User: This patch of the target sets a mixed chemical problem: acidic and basic side chains sit close to leucine, valine and a run of threonines, so a binder must pair charges, satisfy polar groups and cover greasy surface all at once. The target is a haemolysin-type calcium binding-related domain-containing protein from Photorhabdus, possibly one domain of it. The binder is a nanobody.
Target sequence: MAKLSVINNIINETEDSIHIVQGEENDKLHTLKRNSELKVSVRIPWIGNQDEGHKAIRITISSYDNTIWLFQDYHRPANQDQIKYYEGEEFNYQNAINVPGRSKGGGDKTLYFKEEKGKTVFRFL
Starting nanobody: QVQLVESGGGLVQAGGSLRLSCAASGFTSNDYEAYWYRQAPGKEREWVAAIVVKTGQTEYADSVKGRFTISRDNAKNTVYLQMNSLKPEDTAVYYCYVWYGRKYWGQGTQVTVSA

The two are predicted to dock like this:
């Protein structure tokens, strides 16, 4: 049984602007300017197959062309939900991987962006 | 084929106004997000304003709040940036960026605000 996961805080410690679009919530948009923090209430959508990609949270970083597709996978592994992402132009359910950090489904999450070796990376705290 | 055509830039005195346009062609729906970014010489590109075209939700950078308005005309598939009370520090190349299944960038339009 999938658990409810909510991003309640986002920290941007990068020089990029970050746009977050909630596909399941009629494309509601949140933008973080460089070096900022935002309190939010962003439910992480449950996705179990490729056809559900429109539900994903889309994250774009101003200096990058790729899109980060964020979701909670309620099918894989069986009976253990994980919050996953895929980075690319198109949603890819099969090749999504666990978000670094505290990515187990359930509870409140802080999403943290930082620059590392010239690249913006992110994790759950 | 998707294309973005920016227009409306130019030279204006401080306190003046300009309206930038970003005309999108090849779009078959209003299901996209549009953004204005700007880049001044020697600086990194920075976000200015955003609109979710389907719903009309807008957001603004603090530096332009109250002076700039992003809007859309869905019949023309065009996004606008109305820039009022312009300051010399608003001088930059302004870029339209649209997310419509993927990212598209315009070529930019120069805005120059003289003292």
């Amino acid at each position: 049984m999938a658990k409810l996961s909510v991003i309640n805080n986002i920290i941007n410690e990068t020089e990029d602007s970050i746009h977050i679009v909630q596909g399941e919530e009629n494309d509601k948009l949140h933008t973080l300017k460089r070096n900022s923090e935002l309190k939010v209430s962003v439910r992480i959508p449950w996705i179990g197959n490729q056809d559900e990609g429109h539900k994903a949270i889309r994250i774009t970083i101003s200096s990058y062309d790729n899109t980060i597709w964020l979701f909670q996978d309620y099918h894989r592994p069986a009976n253990q939900d994980q919050i996953k992402y895929y980075e690319g132009e198109e949603f890819n359910y099969q090749n999504a991987i666990n978000v670094p950090g505290r990515s187990k489904g359930g509870g409140d999450k802080t999403l943290y962006f930082k620059e590392e070796k010239g690249k913006t990376v992110f994790r759950f705290l | 084929q998707v294309q973005l055509v920016e227009s409306g830039g130019g030279l204006v005195q401080a306190g003046g106004s300009l309206r930038l346009s970003c005309a999108a062609s090849g779009f078959t729906s209003n299901d996209y997000e549009a953004y204005w970014y700007r880049q001044a010489p020697g600086k990194e590109r920075e976000w200015v304003a955003a609109i979710v075209v389907k719903t009309g939700q807008t957001e603004y950078a603090d530096s332009v709040k109250g002076r700039f308005t992003i809007s859309r005309d869905n019949a023309k598939n065009t996004v606008y940036l109305q820039m009022n009370s312009l300051k010399p520090e608003d001088t930059a190349v302004y870029y339209c960026y649209v997310w419509y299944g993927r990212k598209y960038w315009g070529q930019g339009t120069q805005v120059t605000v003289s003292a």
How does the nanobody meet that problem at the outset?

Reply: Number each chain straight through from its first residue. In the modelled complex, the nanobody's Glu33 pairs with target Arg58 and its Lys54 with target Asp27. Tyr35 covers His19 and Leu29, Glu59 hydrogen-bonds to Thr31, and the third loop (CDR3) reaches Arg58, Thr67 and Glu89. Both the structures and the verdicts on binding here come from computation, not from experiment.

User: The first candidate carries Glu33Ile in CDR1, with Val52Leu and Glu59Phe in CDR2. What happens?

Reply: It comes out far behind the starting design in the prediction, so the start remains the incumbent. Glu33 packs on Val21 and pairs with Arg58, Val52 packs on Leu29, and Glu59 hydrogen-bonds to Thr31. The candidate has no reliable bound arrangement, so its new contacts can't be read. One likely factor is that phenylalanine at 59 cannot make glutamate's side-chain hydrogen bonds.

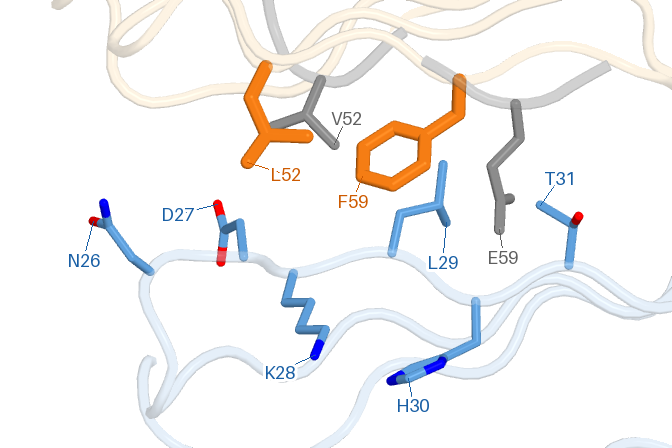
Glu59Phe and Val52Leu near target Leu29, His30 and Thr31, with the old side chains gray, the new ones orange and the target's residues blue. Each close-up shows one of several predicted models, with close polar atoms joined by dashes; the text goes by what most predictions agree on, which may be fewer bonds.

User: From the same start, take Val52Arg in CDR2 with Trp99Ser and Lys103Ala in CDR3. That trades one small greasy side chain for a charged one, and two large side chains for small ones.

Reply: This candidate comes out ahead in the prediction and becomes the incumbent, with all three mutations. Val52 packs on Leu29; Arg52 instead packs on Val21 and hydrogen-bonds to the backbone of Gln22, though it sits near the like charge of Arg58. Trp99 gives up its packing on Arg58 and Trp69, while Ser99 hydrogen-bonds to Thr60. Ala103 pairs backbone to backbone with Asp65, and Gly101 gains backbone hydrogen bonds to Thr67. Perhaps the smaller side chains crowd CDR3 less, but the three changes can't be separated.

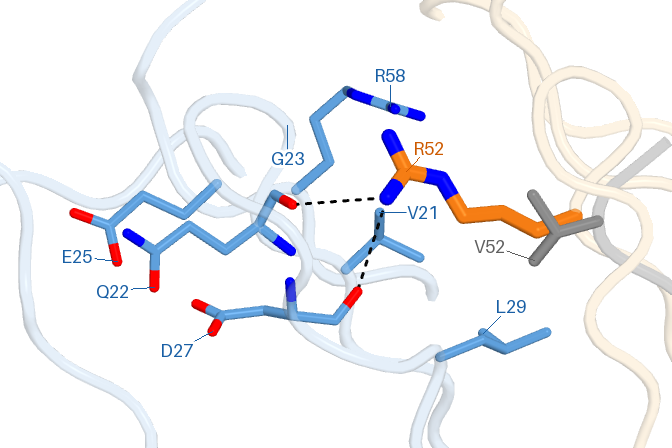
Val52Arg near target Val21, Gln22 and Arg58.

User: On that incumbent, the next candidate has Glu33Leu and Tyr35Lys in CDR1 and Ile51Leu in CDR2. Two of these change the charge.

Reply: Affinity is expected to fall sharply, and the incumbent stays. Glu33 packs on Val21 and pairs with Arg58, Tyr35 packs on His19, and Ile51 only grazes Leu29. No dependable pose emerges to show what replaces them. Lysine at 35 puts a flexible charge where an aromatic ring was packing, which may be part of the trouble.

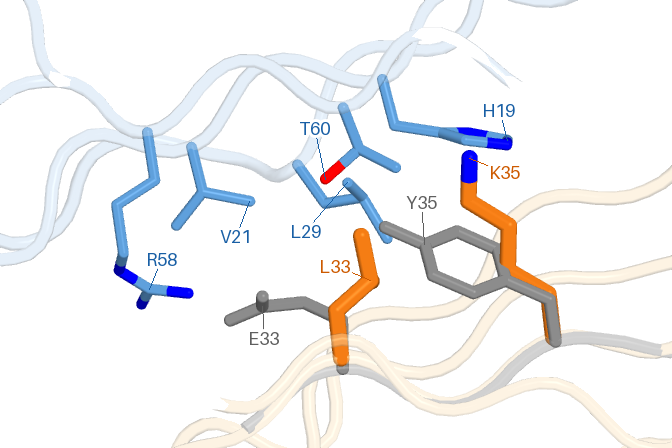
Tyr35Lys and Glu33Leu laid onto the earlier pose, near target His19, Val21 and Arg58.

User: What about a gentler pair, Tyr35Phe in CDR1 and Ile51Val in CDR2? One removes a hydroxyl, the other a single carbon.

Reply: Predicted affinity is essentially unchanged, so the incumbent is kept. Phe35 packs on His19 just as Tyr35 does, and Val51 makes the same marginal contact with Leu29 as Ile51. The likely reading is that the ring matters more at 35 than its hydroxyl.

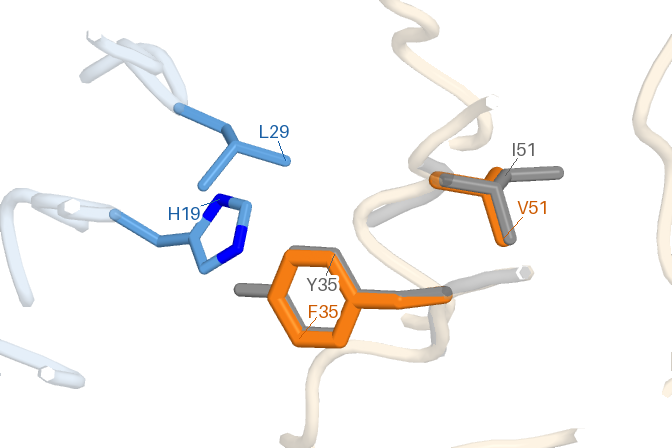
Tyr35Phe and Ile51Val near target His19 and Leu29.

User: Now Tyr35Arg in CDR1, with Gly101Phe and Arg102Phe side by side in CDR3.

Reply: The candidate falls far behind in the prediction; the incumbent stands. Tyr35 packs on His19, Gly101 hydrogen-bonds to Thr67 through its backbone, and Arg102 forms a salt bridge with Glu89. The model offers no trustworthy arrangement for the replacements. Phenylalanine at 102 has no charge to pair with Glu89, a plausible contributor among three.

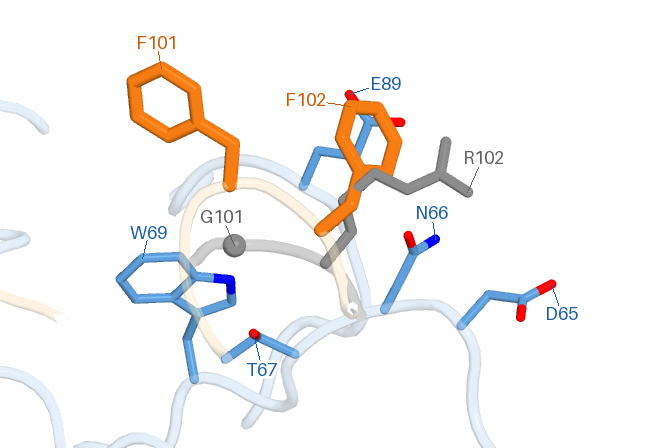
Arg102Phe and Gly101Phe laid onto the earlier pose, near target Thr67, Trp69 and Glu89.

User: Consider Glu33Tyr in CDR1 with Tyr97Phe in CDR3. The first swaps a charge for a ring, and the second drops a hydroxyl.

Reply: This one is expected to hold affinity about level, and the incumbent is retained. Glu33 loses its salt bridge with Arg58, but Tyr33 packs on Val21 and Leu29 and hydrogen-bonds to the backbone of Asp27. Phe97 keeps Tyr97's packing on Thr60. Elsewhere, Gln57 loses its contacts with Leu29. New contacts at 33 may offset the lost charge pair.

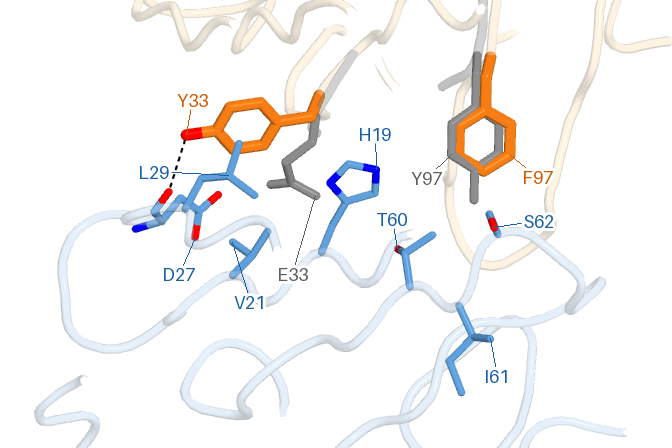
Glu33Tyr and Tyr97Phe near target Val21, Asp27, Leu29 and Thr60.

User: The next candidate stays within CDR1: Asp31Thr and Tyr35Lys.

Reply: A large drop in affinity is predicted, leaving the incumbent in place. Asp31 has only a marginal contact with Arg58, whereas Tyr35 packs on His19. No bound arrangement is convincing enough to read for Thr31 or Lys35. Losing the ring at 35 for a charged chain is the more likely problem, though the pair isn't separated.

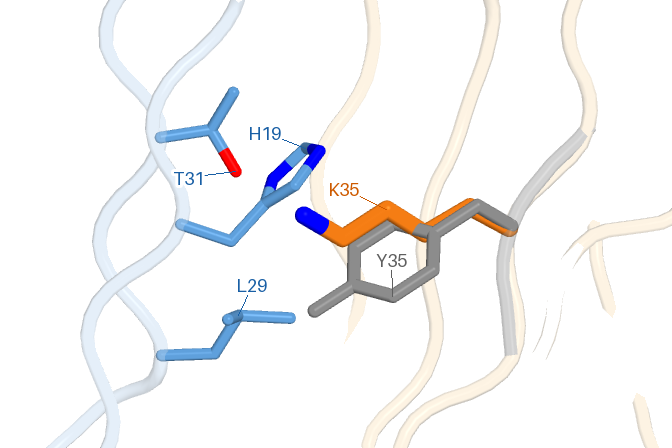
Tyr35Lys laid onto the earlier pose, near target His19, Leu29 and Thr31.

User: Try one mutation in each loop: Tyr35Arg in CDR1, Arg52Val in CDR2 and Tyr97Pro in CDR3.

Reply: In the prediction it comes out far behind, and the incumbent carries on. Tyr35 packs on His19, Arg52 packs on Val21 and hydrogen-bonds to the backbone of Gln22, and Tyr97 packs on Thr60. What the new residues do remains unresolved, for want of a credible pose. Proline at 97 lacks the aromatic ring, which may contribute.

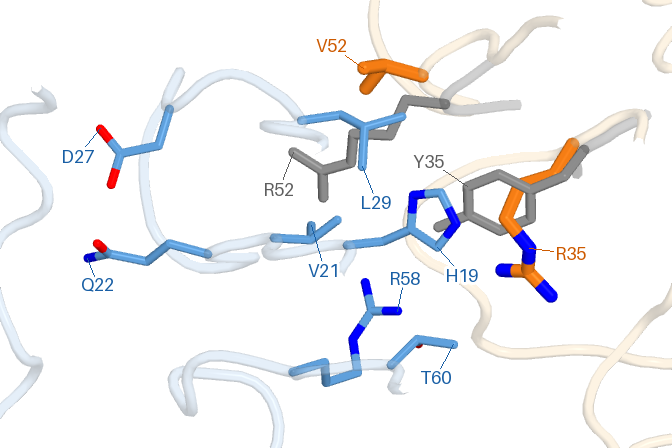
Arg52Val and Tyr35Arg laid onto the earlier pose, near target His19, Val21, Gln22 and Arg58.

User: Here are three CDR3 mutations together: Tyr97Arg, Gly101Ser and Arg102Tyr.

Reply: The candidate is expected to reduce affinity, plainly though not drastically, so the incumbent stays. Arg97 replaces packing on Thr60 with hydrogen bonds to the backbones of Ser62 and Tyr64. Ser101 keeps one backbone hydrogen bond to Thr67 and adds one from its side chain to the backbone of Glu89. Tyr102 packs on Asp65, Asn66 and Glu89 but cannot form Arg102's salt bridge with Glu89. That lost charge pair is a possible reason, despite the new contacts.

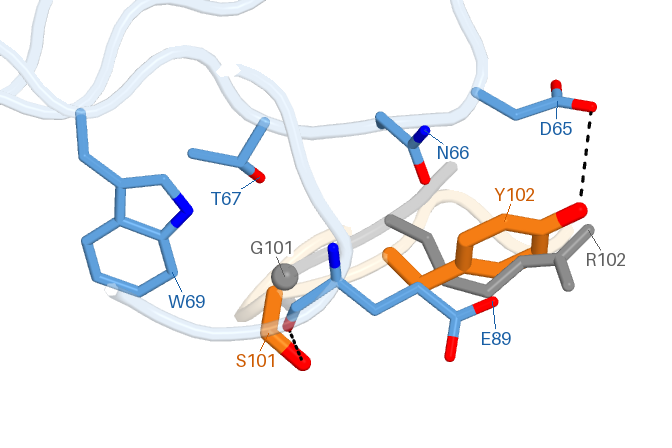
Gly101Ser and Arg102Tyr near target Asp65, Thr67, Trp69 and Glu89.

User: Two bulky side chains go into CDR3 next, Ser99Trp and Ala103Arg. Position 99 returns to its original tryptophan, while 103 gets a new residue.

Reply: Far behind, says the prediction, and the incumbent is unchanged. Ser99 hydrogen-bonds to Thr60; Trp99 packs instead on Arg58, Thr67 and Trp69. Arg103 hydrogen-bonds to the backbones of Ile61, Ser62 and Tyr64, but Ala103's backbone pairing with Asp65 goes. So do Gly101's hydrogen bonds to Thr67 and Tyr97's packing on Thr60. The added bulk may disturb the loop's backbone contacts.

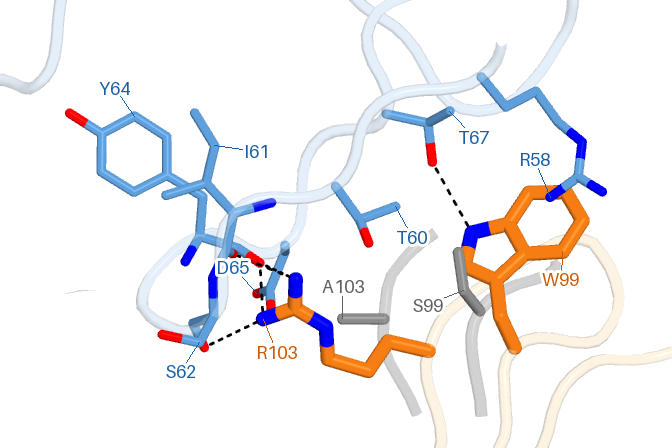
Ala103Arg and Ser99Trp near target Arg58, Tyr64, Asp65 and Thr67.

User: Now Tyr35Glu in CDR1, Ala50Leu in CDR2 and Tyr97Phe in CDR3.

Reply: A steep loss of affinity is expected, and the incumbent holds. Tyr35 packs on His19, Ala50 lies at the margin of Leu29 and Thr31, and Tyr97 packs on Thr60. The new contacts are too uncertain to interpret. Since Tyr97Phe is tolerated alongside Glu33Tyr, suspicion falls more on the acid at 35 or the larger side chain at 50.

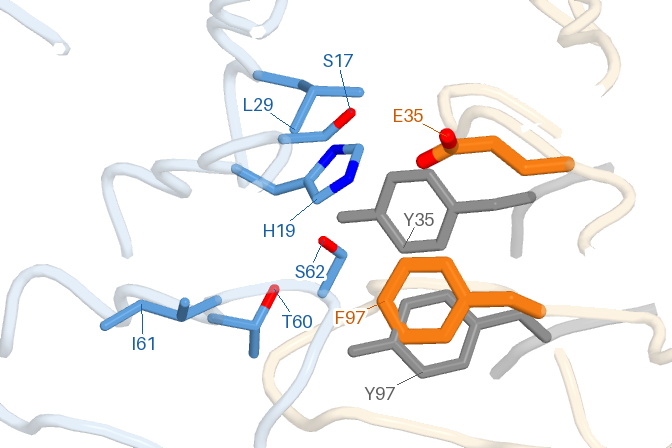
Tyr97Phe and Tyr35Glu near target His19, Leu29 and Thr60.

User: A CDR1 pair follows: Asp31Arg, which reverses a charge, and Glu33Asp, which keeps one but shortens the side chain.

Reply: It comes out behind in the prediction by a clear margin, so neither mutation is kept. Asp31 makes little contact with Arg58, while Arg31 sets a like charge near it. Glu33 packs on Val21 and pairs with Arg58; Asp33 has only slight contact with either. Repulsion between the two arginines probably adds to the cost.

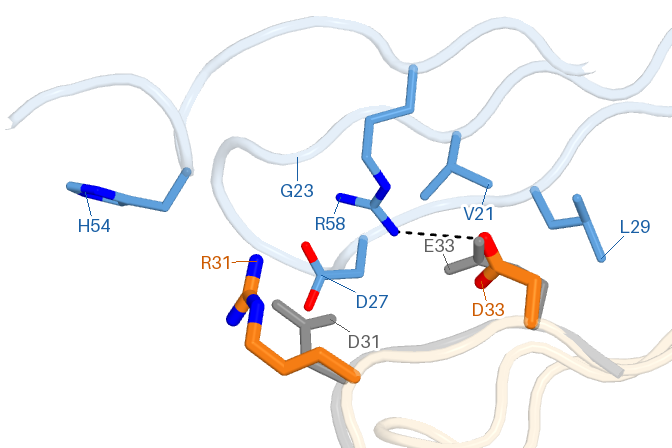
Glu33Asp and Asp31Arg near target Val21, Asp27 and Arg58.

User: What of Ala50Asn in CDR2 with Arg102Thr in CDR3?

Reply: This candidate is expected to reduce affinity severely, and the incumbent remains. Ala50 sits at the edge of Leu29 and Thr31, and Arg102 packs on Glu89 and forms a salt bridge with it. The model cannot place the altered binder with confidence. Threonine has no charge to answer Glu89, which may explain part of the loss.

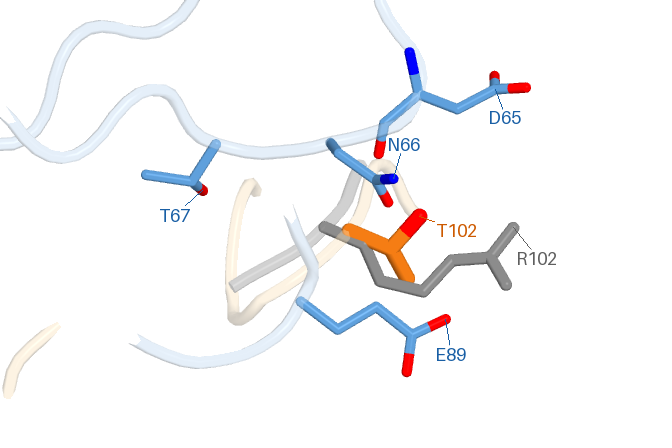
Arg102Thr laid onto the earlier pose, near target Asp65, Asn66 and Glu89.

User: Next come Tyr35Ile in CDR1 with Arg52Asn and Glu59Asp in CDR2. The last keeps its negative charge on a shorter side chain.

Reply: The prediction puts it far behind, so the incumbent is untouched. Tyr35 packs on His19, Arg52 hydrogen-bonds to the backbone of Gln22, and Glu59 packs on Leu29, His30 and Thr31 and hydrogen-bonds to Thr31. None of the replacements has a contact that can be trusted. Aspartate's shorter reach at 59 may matter, but three changes are entangled.

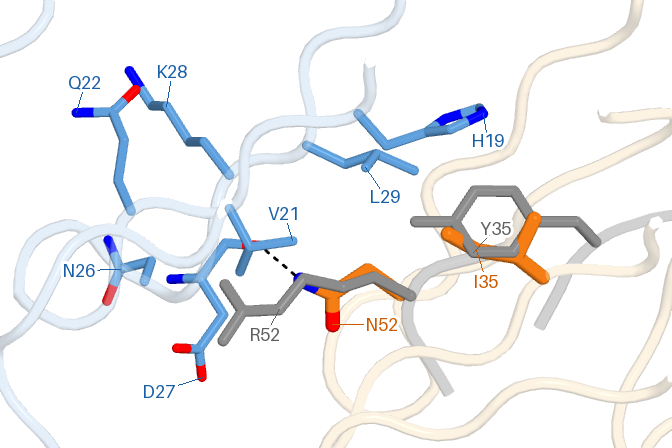
Arg52Asn and Tyr35Ile near target His19, Val21, Gln22 and Asp27.

User: Take Asp31Thr and Glu33Arg in CDR1 with Gly101Ile in CDR3.

Reply: Affinity is predicted to drop heavily; the incumbent survives. Asp31 contributes little, Glu33 forms a salt bridge with Arg58, and Gly101 hydrogen-bonds to Thr67 through its backbone. Their successors have no well-defined position. Arginine at 33 would turn an attraction to Arg58 into a repulsion, a likely part of the loss.

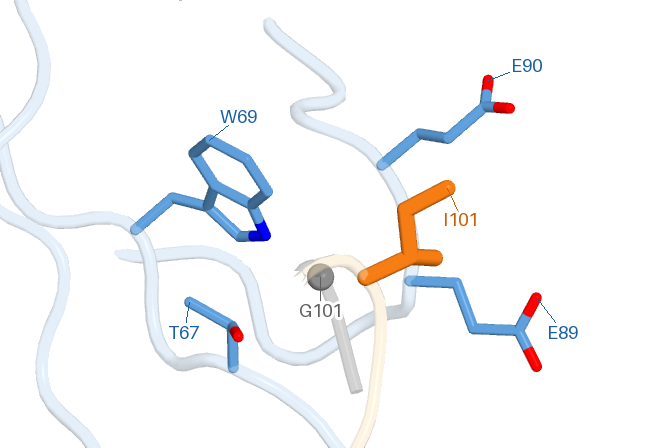
Gly101Ile laid onto the earlier pose, near target Thr67, Trp69 and Glu89.

User: Two CDR2 neighbours change now: Ile51Leu and Arg52Asn.

Reply: The pair is expected to enhance affinity, and this candidate becomes the incumbent, with both mutations added to Ser99 and Ala103. Leu51 has no lasting contact with the target, much as Ile51 had little. Arg52 gives up its packing on Val21 and its hydrogen bond to the backbone of Gln22; Asn52 hydrogen-bonds to the backbone of Asp27. Elsewhere, Glu46 gains a salt bridge with Arg34. Asparagine stays polar without setting a like charge near Arg58, which may help.

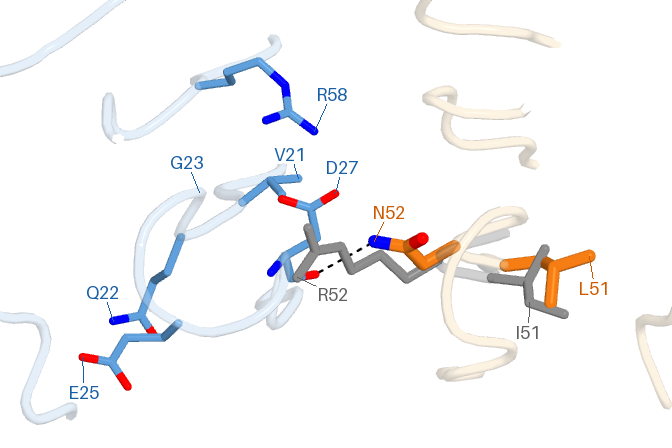
Arg52Asn and Ile51Leu near target Val21, Gln22, Asp27 and Arg58.

User: On this new incumbent, consider Tyr35Trp in CDR1, Ala50Gly in CDR2 and Tyr97Thr in CDR3.

Reply: It lands far behind in the prediction, and the incumbent is kept. Tyr35 packs on His19, Ala50 barely meets Leu29 and Thr31, and Tyr97 packs on Thr60. No settled pose shows how the new side chains would sit. Threonine at 97 gives up the aromatic ring, a possible cause; the larger ring at 35 may be another.

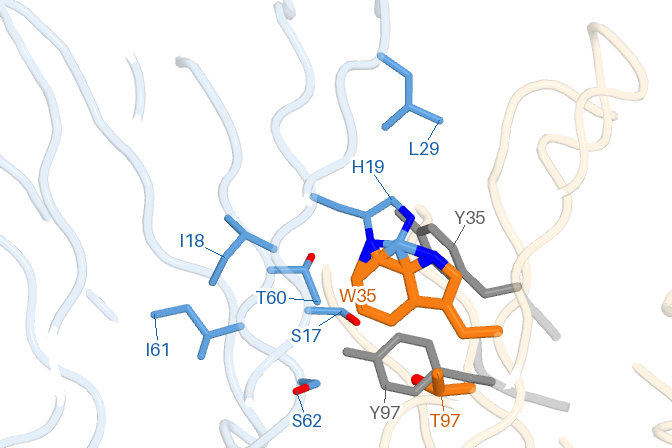
Tyr35Trp and Tyr97Thr near target His19, Leu29 and Thr60.

User: And Tyr35Ser in CDR1, Glu59Phe in CDR2 and Ala103His in CDR3?

Reply: A marked loss of affinity is expected, so the incumbent stays. Tyr35 packs on His19, Glu59 hydrogen-bonds to Thr31, and Ala103 pairs backbone to backbone with Asp65. The replacements' contacts remain unknown. Serine is too small to cover His19 as tyrosine does, one probable weakness.

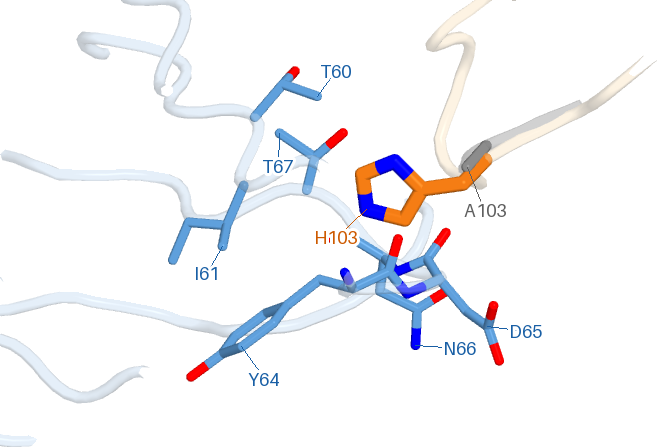
Ala103His laid onto the earlier pose, near target Tyr64, Asp65 and Asn66.

User: Then Gln57Ile and Glu59Trp in CDR2, with Ala103Asn in CDR3.

Reply: This also comes out far behind in the prediction, leaving the incumbent as it was. Gln57 hydrogen-bonds to the backbone of Leu29, Glu59 hydrogen-bonds to Thr31, and Ala103 pairs with the backbone of Asp65. No replacement contact is reliable. Isoleucine and tryptophan cannot reproduce the side-chain hydrogen bonds of Gln57 and Glu59 here, which may account for some of the loss.

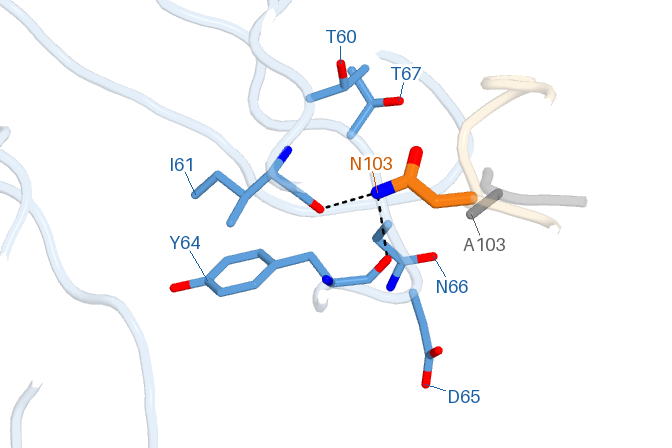
Ala103Asn near target Tyr64, Asp65 and Asn66.

User: Which design leads overall, and what does this target want from a binder?

Reply: The best is the incumbent with Ile51Leu, Val52Asn, Trp99Ser and Lys103Ala relative to the start, and it is predicted to bind far better than that start.
Final nanobody: QVQLVESGGGLVQAGGSLRLSCAASGFTSNDYEAYWYRQAPGKEREWVAALNVKTGQTEYADSVKGRFTISRDNAKNTVYLQMNSLKPEDTAVYYCYVSYGRAYWGQGTQVTVSA

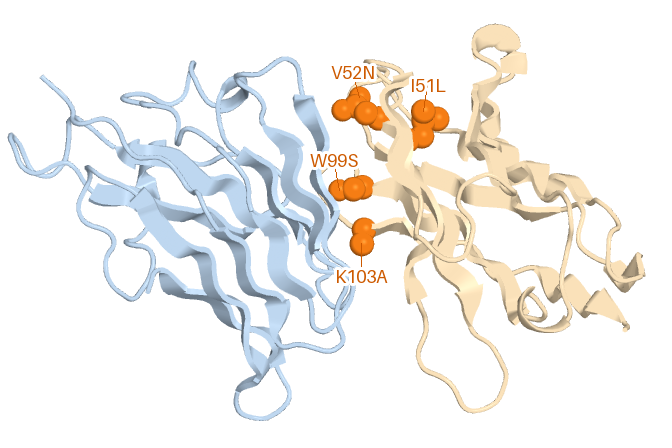
The whole final complex, with the target pale blue, the nanobody pale orange and the side chains that differ from the start as orange spheres.

Every candidate combines mutations, so these lessons are what the predictions favor, not proof for any single residue.

They favor an aromatic ring at 35 to cover His19. Tyrosine and phenylalanine serve about equally, while charged, small, aliphatic or larger replacements appear only in losing combinations. Position 97 likewise suits tyrosine or phenylalanine against Thr60.

Glutamate looks best at 59, where it meets Thr31; even aspartate appears only in a losing set. At 33, glutamate pairs with Arg58, and tyrosine is tolerated alongside Phe97. Keep Arg102 for Glu89, and avoid adding positive charge at 31 near Arg58. Lys54, never varied, pairs with Asp27, and Gln57 is worth keeping for Leu29's backbone.

At 52, a polar side chain appears to suit the site, with asparagine in the leading design. In CDR3, small residues are favored: Ser99 for Thr60, Gly101 for backbone bonding to Thr67, and Ala103 for pairing with Asp65. Bulk there is best avoided, even when it promises extra contacts. Ala50 is also safest left alone, though its slight contacts don't explain why.